# Side-chain swaps in a minibinder against a clostridial HAD family phosphatase

The target was a HAD family phosphatase from Clostridia, or possibly one domain of it.

Target sequence: MAIKLIALDIDGTVADGENNVSLENERAIKKAMERGVQIALVTGRHRDGLKKVMDVLGLDFKTPLVLNNGALIYWQGELIWEDLITPKEADGVIKFSGKMPDVAIVIFRAEDIEMYCGPLVNKEWLLDRLSAFEVNPKKVAKSPDELTRENVAKIMLVVESGERALEIYSIWPKELSSLKRTRSYPYLCEINSGTCDKGRGIKILCEKIGVLPEEVLAVGDGESDVPMLSFAKNAVFVRHFDWLPKLPPHVEVTPKEYRHTGAAWAIEKYIDLFE

Starting binder sequence: MDFEEFLKERFSEEDAERLIEFMQDSDEGYFIFEHAAYELSNAKSDKDLKEVYNMVKVVKKYFL

The two are predicted to dock like this:
């Protein structure tokens, strides 16, 4: 069956660690769009964090979006699905992490971004990292208790080192074990609803727009992408290092030298299915 | 340097084997080690390697 939709992870797939899109990725994605194939972005990012990538690719706000690891789904510019952390769950995460003086807590909602910064947080470093993600909190809480617990799509804990993030995971409260935990970067602990993942997100989007799994090419580079790669009949894992997660047998793997042009590699691999 | 070679160089034979087994066989292995492996693939200096080593020490201490 012809491919009608390309589902793209962003970080490590379309864009590098500096939020740059390679010329090869840009050209290949635009070529697919010229052939009438739809692009969906399926990412851990918040909508605010898409501007540079979307501008480079010539995409606008009507682009199908699966955001915050599947927590928020947009089609034709409208929010069509939410999978939120409950207020009780958000309260639990905030109370747990708010006791740690070296943690910044970032709350992502469809409408806004709210932040609390622990007293030992290196604020210059934090602001540099938030700027790199295009994260601009509109609300800054003075204490963990001031953080709003409602309508939470994702909580992001920011620490200064990868080992500190791993320590937080190692002491994760059992009462919060139903929440989904992911990591886009070593110094992040990202938390979503326990039912939230990119595979469920792309499935809901495809059901809404009338696209079958057989008509999807999915491209991703991390464990959080595996559910999306499993859903799509045509799937590519962008390889960055020698070790791979457990992948379904149908998933093609890029050679490691294509780690910066992995979306382009995937599109060229499946180009004959675009018509 | 691949991640298994890194483990064998920086940890005792027994510890490296346990870390590799956790990495390959546990449900959490890829999630826990993904970023240490990614950082190793980008390492350019002894400082970078030390940061990777420190992450793996946390895994050994808390997850094994």
């Amino acid at each position: 069956m012809a491919i009608k939709l390309i589902a793209l992870d962003i970080d490590g797939t379309v864009a590098d660690g500096e939020n740059n899109v390679s010329l090869e990725n840009e050209r290949a994605i635009k070529k697919a769009m010229e052939r009438g194939v739809q692009i969906a972005l399926v990412t851990g990012r918040h909508r605010d964090g898409l501007k540079k990538v979307m501008d480079v690719l010539g995409l606008d706000f009507k682009t199908p979006l699966v955001l915050n690891n599947g927590a928020l789904i947009y089609w034709q510019g409208e929010l069509i699905w939410e999978d939120l952390i409950t207020p009780k769950e958000a309260d639990g995460v905030i109370k747990f992490s708010g006791k740690m003086p070296d943690v910044a807590i970032v709350i992502f909602r469809a409408e806004d971004i709210e932040m609390y910064c622990g007293p030992l947080v290196n604020k210059e470093w934090l602001l540099d990292r938030l700027s790199a993600f295009e994260v601009n909190p509109k609300k800054v809480a003075k204490s963990p208790d001031e953080l709003t617990r409602e309508n939470v799509a994702k909580i992001m804990l920011v620490v200064e080192s990868g080992e500190r993030a791993l320590e937080i995971y190692s002491i994760w409260p059992k009462e919060l074990s139903s929440l989904k935990r992911t990591r886009s970067y070593p110094y992040l602990c990202e938390i979503n609803s326990g039912t939230c993942d990119k595979g469920r997100g792309i499935k809901i989007l495809c059901e809404k727009i009338g696209v079958l799994p057989e008509e999807v090419l999915a491209v991703g580079d991390g464990e959080s992408d595996v559910p999306m790669l499993s859903f799509a009949k045509n799937a590519v894992f962008v390889r960055h290092f020698d070790w791979l997660p457990k992948l379904p047998p149908h998933v093609e793997v890029t050679p490691k030298e294509y780690r910066h042009t992995g979306a382009a590699w995937a599109i060229e691999k499946y180009i004959d299915l675009f018509e | 340097m691949d991640f298994e070679e890194f483990l064998k160089e920086r940890f005792s034979e027994e510890d490296a084997e346990r870390l590799i087994e956790f990495m390959q066989d546990s449900d959490e292995g890829y999630f826990i080690f993904e970023h240490a492996a990614y950082e190793l693939s980008n390492a350019k200096s002894d400082k970078d390697l030390k940061e990777v080593y420190n992450m793996v020490k946390v895994v050994k201490k808390y997850f094994l």

All structures and binding effects described here came from computation, and none was measured.

1. The E39S variant probably bound more strongly than the starting design, according to the prediction. Binder E39, in the third helix, had rested against target P186, whereas the shorter serine only grazed it. A proline ring offers no charge to pair with a glutamate, so the swap may have spared the cost of holding a carboxylate against a nonpolar surface. E39S became the template, the design on which further swaps were made.

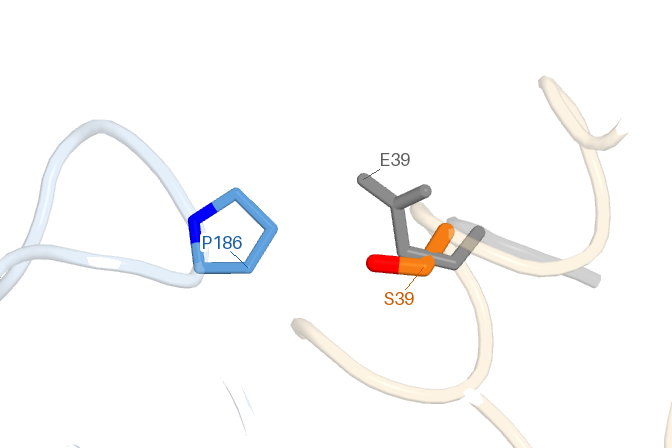
E39S beside target P186, with the old side chain in gray, the new one in orange and target residues in blue. In every panel, a dashed line is a polar contact in that particular model; the text follows the consensus of the predictions, so the two can differ.

2. With Y30W/N54T, the binder was predicted to hold the target far less avidly. Binder Y30, in the third helix, had nestled among target E223, F241, W243, L244 and P245, while N54, in the fourth, had touched target E163. The variant could not be placed reliably, so its new contacts were unknown. A larger indole lacking the tyrosine hydroxyl may have fitted poorly, but β-branched threonine is also a weak helix former, and either swap could have been responsible. The template was unchanged.

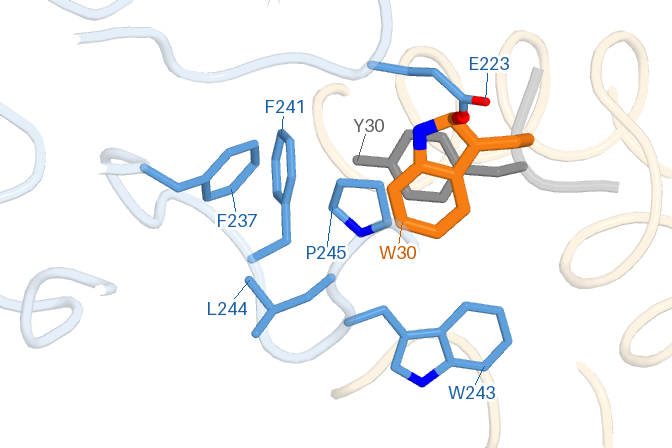
Y30W with target E223, F237, F241, W243, L244 and P245.

3. When D2R/A37Y was introduced, modelled binding weakened sharply. Binder D2, near the N-terminus, had sat close to the like-charged target D242, and A37, in the third helix, had lain against target F241. No trustworthy bound structure emerged. Since arginine should have relieved the charge repulsion, the more natural suspect was a tyrosine crowding a space suited to a methyl group, although the pair did not isolate it. Neither swap was kept.

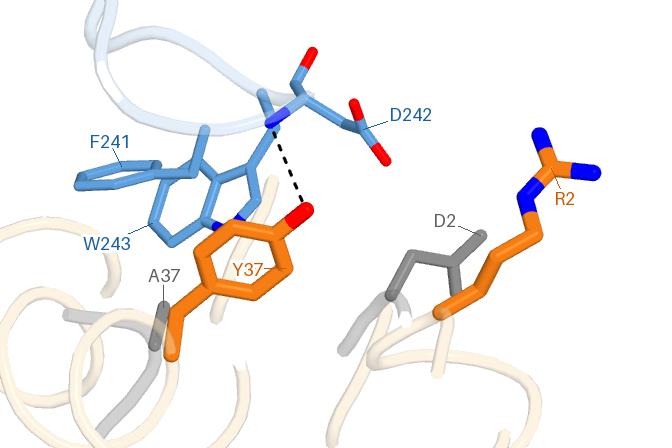
D2R/A37Y with target F241, D242 and W243.

4. Variant E34S gave a predicted loss of affinity. Binder E34, in the third helix, had hydrogen-bonded to the backbone of target E223 despite lying near that residue's negative charge. Serine touched target F241 instead and gave up the bond. Binder Y30 and F31 also lost their contacts with E223, and F31 left target R181, though binder Y62 gained target I171. The hydrogen bond and the neighbouring contacts were apparently worth more than relief from repulsion, and the template retained E34.

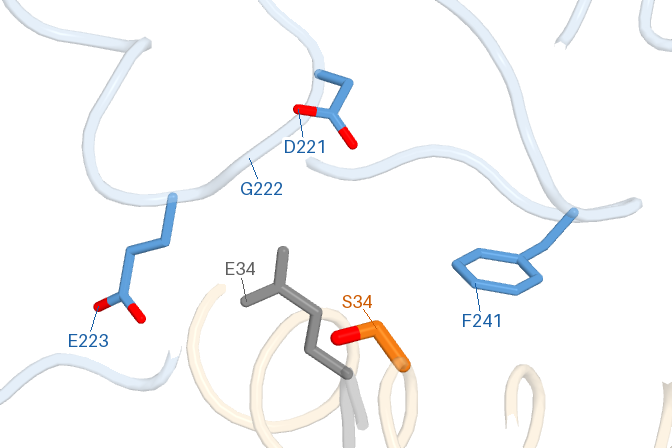
E34S with target D221, G222, E223 and F241.

5. Introduced into the template, L19I/S41E was a setback for predicted binding. Binder position 19, in the second helix, had no lasting target contact with either side chain. At position 41, in the third, a hydrogen bond to target R259 became a salt bridge. Elsewhere, binder I20 and Y30 made new contacts with target W243, but Y30 lost target F241, F31 lost target R181 and E223, and binder D27 approached the like charge of E223. An ion pair can repay little once water is stripped from both charges, and isoleucine may have disturbed the binder's own fold. Both swaps were dropped.

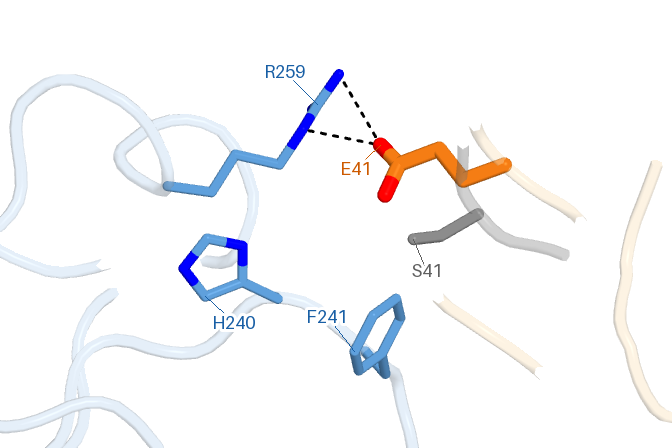
S41E with target H240, F241 and R259.

6. The modelled interface after Y30L/E34I was much less stable, and no dependable arrangement of the complex was found. Leucine removed the binder ring that had lain against target F241, W243, L244 and P245, and the isoleucine side chain could not reproduce the hydrogen bond from E34 to the target E223 backbone. Both losses plausibly mattered, but their shares could not be separated. The template stayed as it was.

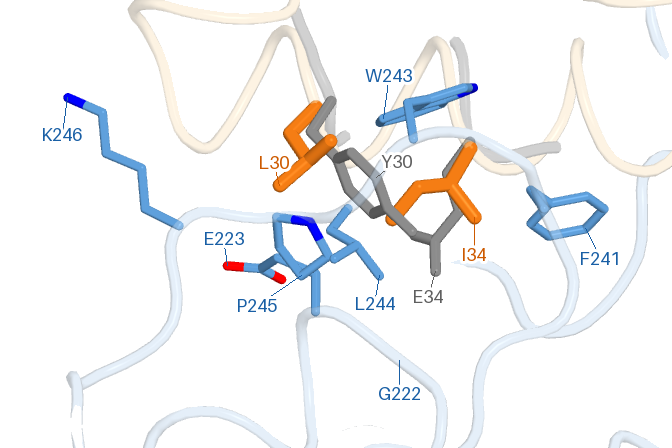
Y30L/E34I with target G222, E223, F241, W243, L244, P245 and K246.

7. The H35N variant was predicted to bind about as strongly as the template. Binder H35, in the third helix, had lain along the target loop from R183 to P186 and hydrogen-bonded to the R183 backbone. Asparagine touched R183 and P186 but lacked that bond and the contacts with S184 and Y185. The contacts did not explain why this cost so little. With no clear gain, the swap was not adopted.

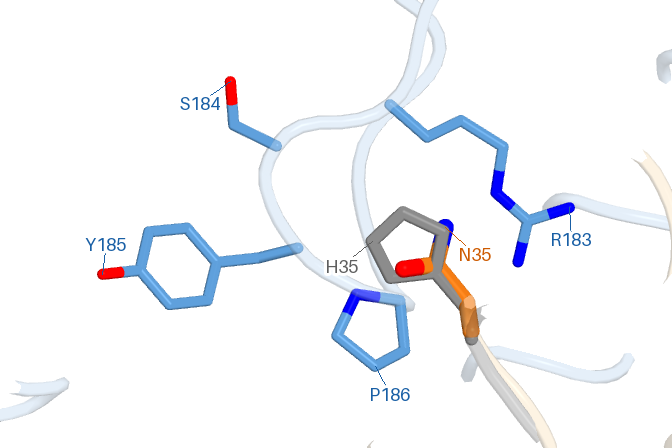
H35N with target R183, S184, Y185 and P186.

8. With F31A/M55Y, the binder was expected to hold the target more avidly. Binder F31, in the third helix, had leaned on target Y169, R181 and T182, with backbone hydrogen bonds to R183 and E223; alanine merely brushed the last two. In the fourth helix, Y55 kept the methionine's contacts with target G162 and L166 and exchanged E163 for P186, a good partner for an aromatic ring. Binder I20 and D27 gained contacts with target W243 and E223, while Y30 and Y38 lost target F241 and H240. Less bulk at 31 and more at 55 may have let the helices settle differently, though neither swap could be credited alone. Both entered the template.

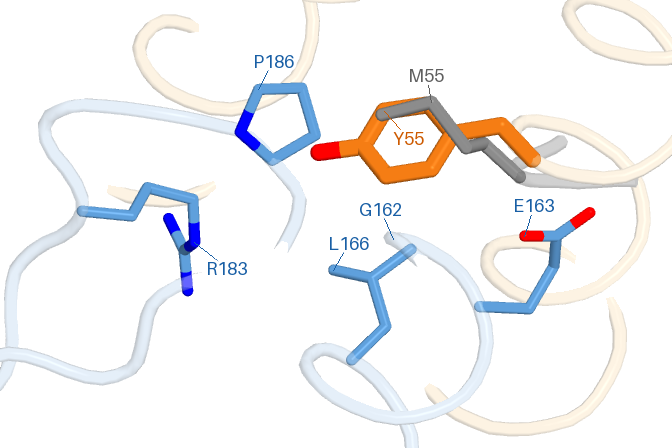
M55Y with target G162, E163, L166, R183 and P186.

9. When D2L/E34P was introduced, computed binding fell steeply and the binder had no well-defined position on the target. Leucine removed the binder charge near target D242. Proline removed a glutamate that had touched target G222 and hydrogen-bonded to the E223 backbone, and, having no amide hydrogen, it probably disrupted the third helix too. That made E34P the likelier cause, consistent with round 4. The pair was discarded.

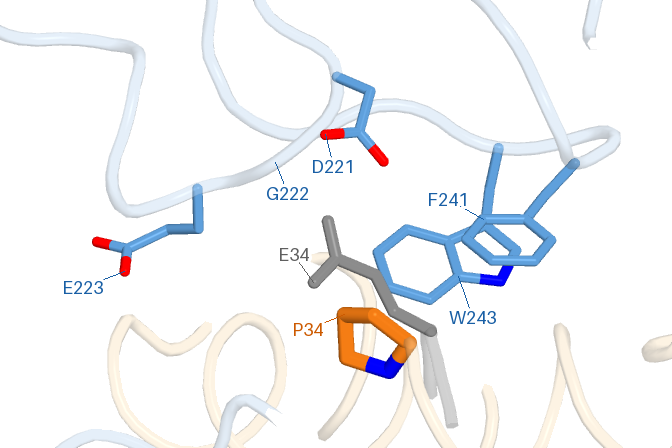
E34P with target D221, G222, E223, F241 and W243.

10. Variant H35N, now made on the template carrying F31A/M55Y, gave a predicted gain in affinity. This time asparagine preserved the histidine's hydrogen bond to the target R183 backbone and its contacts with Y185 and P186. It no longer rested on R183 or S184, and binder I32 gained a contact with R183. The changed surroundings may have let the small amide find a bonding geometry it had missed in round 7, a reason to retest neutral swaps once their neighbours change. H35N joined the template.

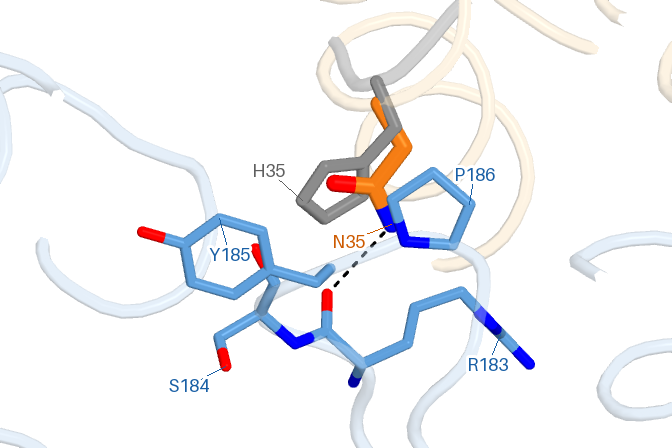
H35N with target R183, S184, Y185 and P186.

11. Introduced into this template, E4Y/E51D was an improvement for modelled binding. Binder E4, in the first helix, had only skimmed target W243, whereas tyrosine settled against it. In the fourth helix, E51 had faintly touched target E163, and the shorter aspartate made no persistent target contact. Covering the tryptophan with an aromatic ring was an attractive explanation, but withdrawing an acid from E163 could also have helped. Both swaps were carried forward.

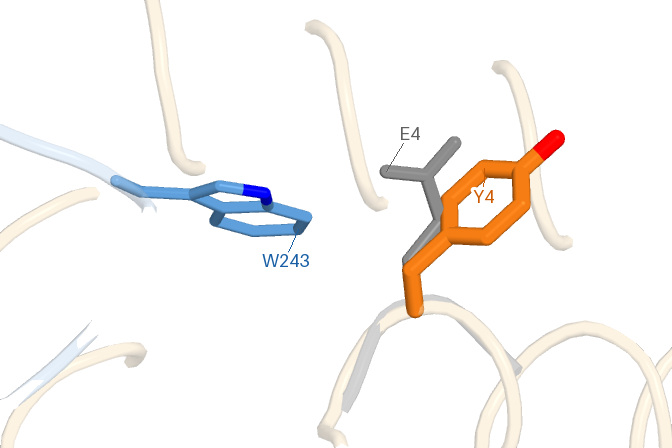
E4Y beside target W243.

12. The predicted interface after A31M/V56A was far less stable. Binder M31 reached target Y169 and T182, which alanine had not, while position 56, in the fourth helix, stayed clear of the target. Binder E28 lost its salt bridge with target R183 and hydrogen-bonded to Y169 instead. Binder F3 and M23 came away from target W243, and D51 neared the like charge of target E163. Renewed bulk at 31 may have shifted the binder, or the smaller residue at 56 may have loosened its fold. The template was left alone.

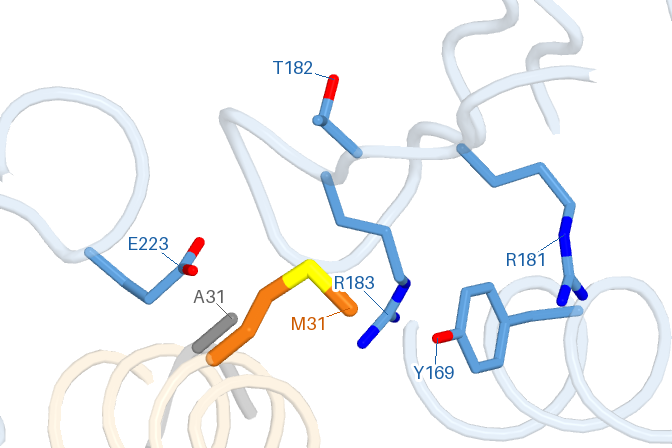
A31M with target Y169, R181, T182, R183 and E223.

13. The Y62F/F63W variant probably bound less strongly, by the prediction. At the end of the binder's fourth helix, Y62 had lain against target L166, E167 and S170, and phenylalanine lost L166. Tryptophan at 63 kept that position's contact with L166 and added target Y169 and S170. The wider contact did not pay off, perhaps because the indole displaced its neighbour or because the lost hydroxyl had suited the polar surface of E167 and S170. Neither swap was retained.

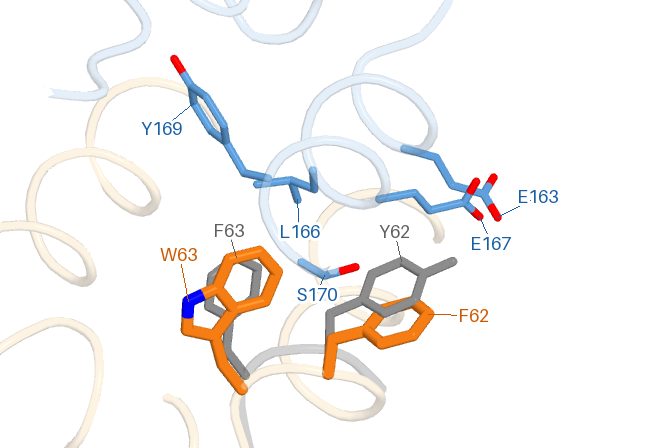
Y62F/F63W with target E163, L166, E167, Y169 and S170.

14. With A31M/S41E, the binder was expected to hold the target less avidly. Binder M31 pressed on target T182 and E223, and E41 formed a salt bridge with target R259 where serine had made only a glancing contact with F241. The added contacts did not explain the decline. Each swap had now appeared in two unfavorable pairs, which cast suspicion on both without isolating either. The template kept A31 and S41.

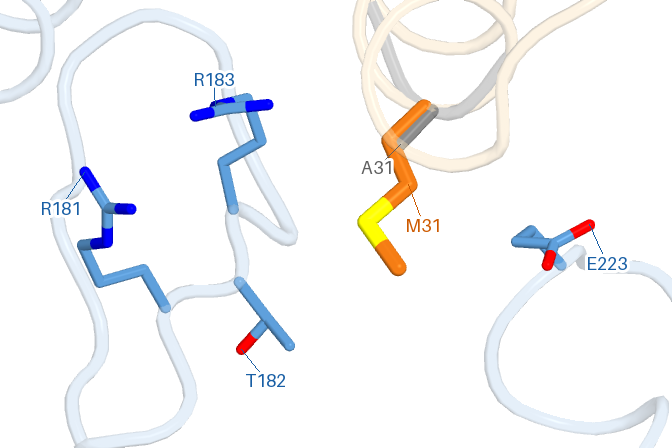
A31M with target R181, T182, R183 and E223.

15. When E28D was introduced, predicted binding weakened greatly. Binder E28, early in the third helix, had formed a salt bridge with target R183; aspartate kept it and also lay against the arginine. Binder A31 gained contact with R183 and a backbone hydrogen bond to target E223, while I32 lost R183 and D27 left E223. The shorter acid may have pulled the helix out of position to preserve the bridge, though these shifts did not readily account for so large a drop. E28 was retained.

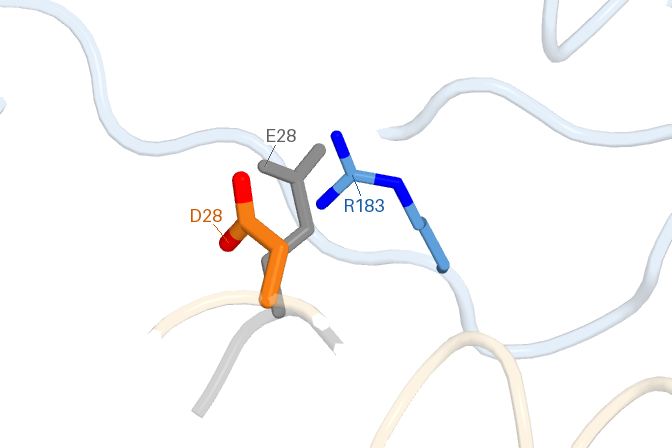
E28D beside target R183.

The best design overall was the template from round 11, carrying E4Y/F31A/H35N/E39S/E51D/M55Y. It was predicted to bind far better than the start, with a confidently modelled interface.

Final binder sequence: MDFYEFLKERFSEEDAERLIEFMQDSDEGYAIFENAAYSLSNAKSDKDLKDVYNYVKVVKKYFL

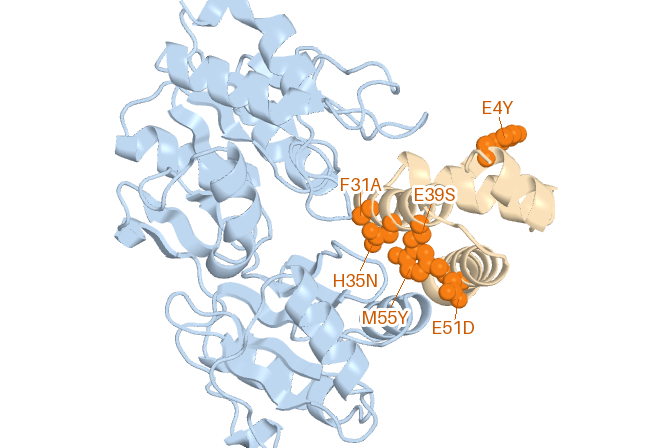
The whole final complex, with the target in pale blue, the binder in pale orange and side chains that differ from the start as orange spheres.

The predictions favored largely aromatic and nonpolar cover for two target patches. Around target F241 and W243, this came from binder F3, Y4, I20, M23, Y30, F33, A37 and Y38, with Y30 also reaching L244 and P245. Around target L166, it came from binder I32, Y55, V58, Y62 and F63. Many of these positions were never varied, so their importance rested on contacts alone.

The polar anchors needed the right reach: glutamate at binder 28 for target R183, glutamate at 34 for the target E223 backbone, and asparagine at 35 for the R183 backbone once A31 and Y55 were present. Serine was preferred to glutamate at 39, beside target P186.

The clearest swaps to avoid were E28D and E34S, each tested alone. Evidence from pairs also argued against replacing binder Y30, enlarging A31 or A37, putting proline at 34, making Y62F/F63W, or using E41 to reach target R259. Added contacts, even a salt bridge, did not by themselves mean better predicted binding.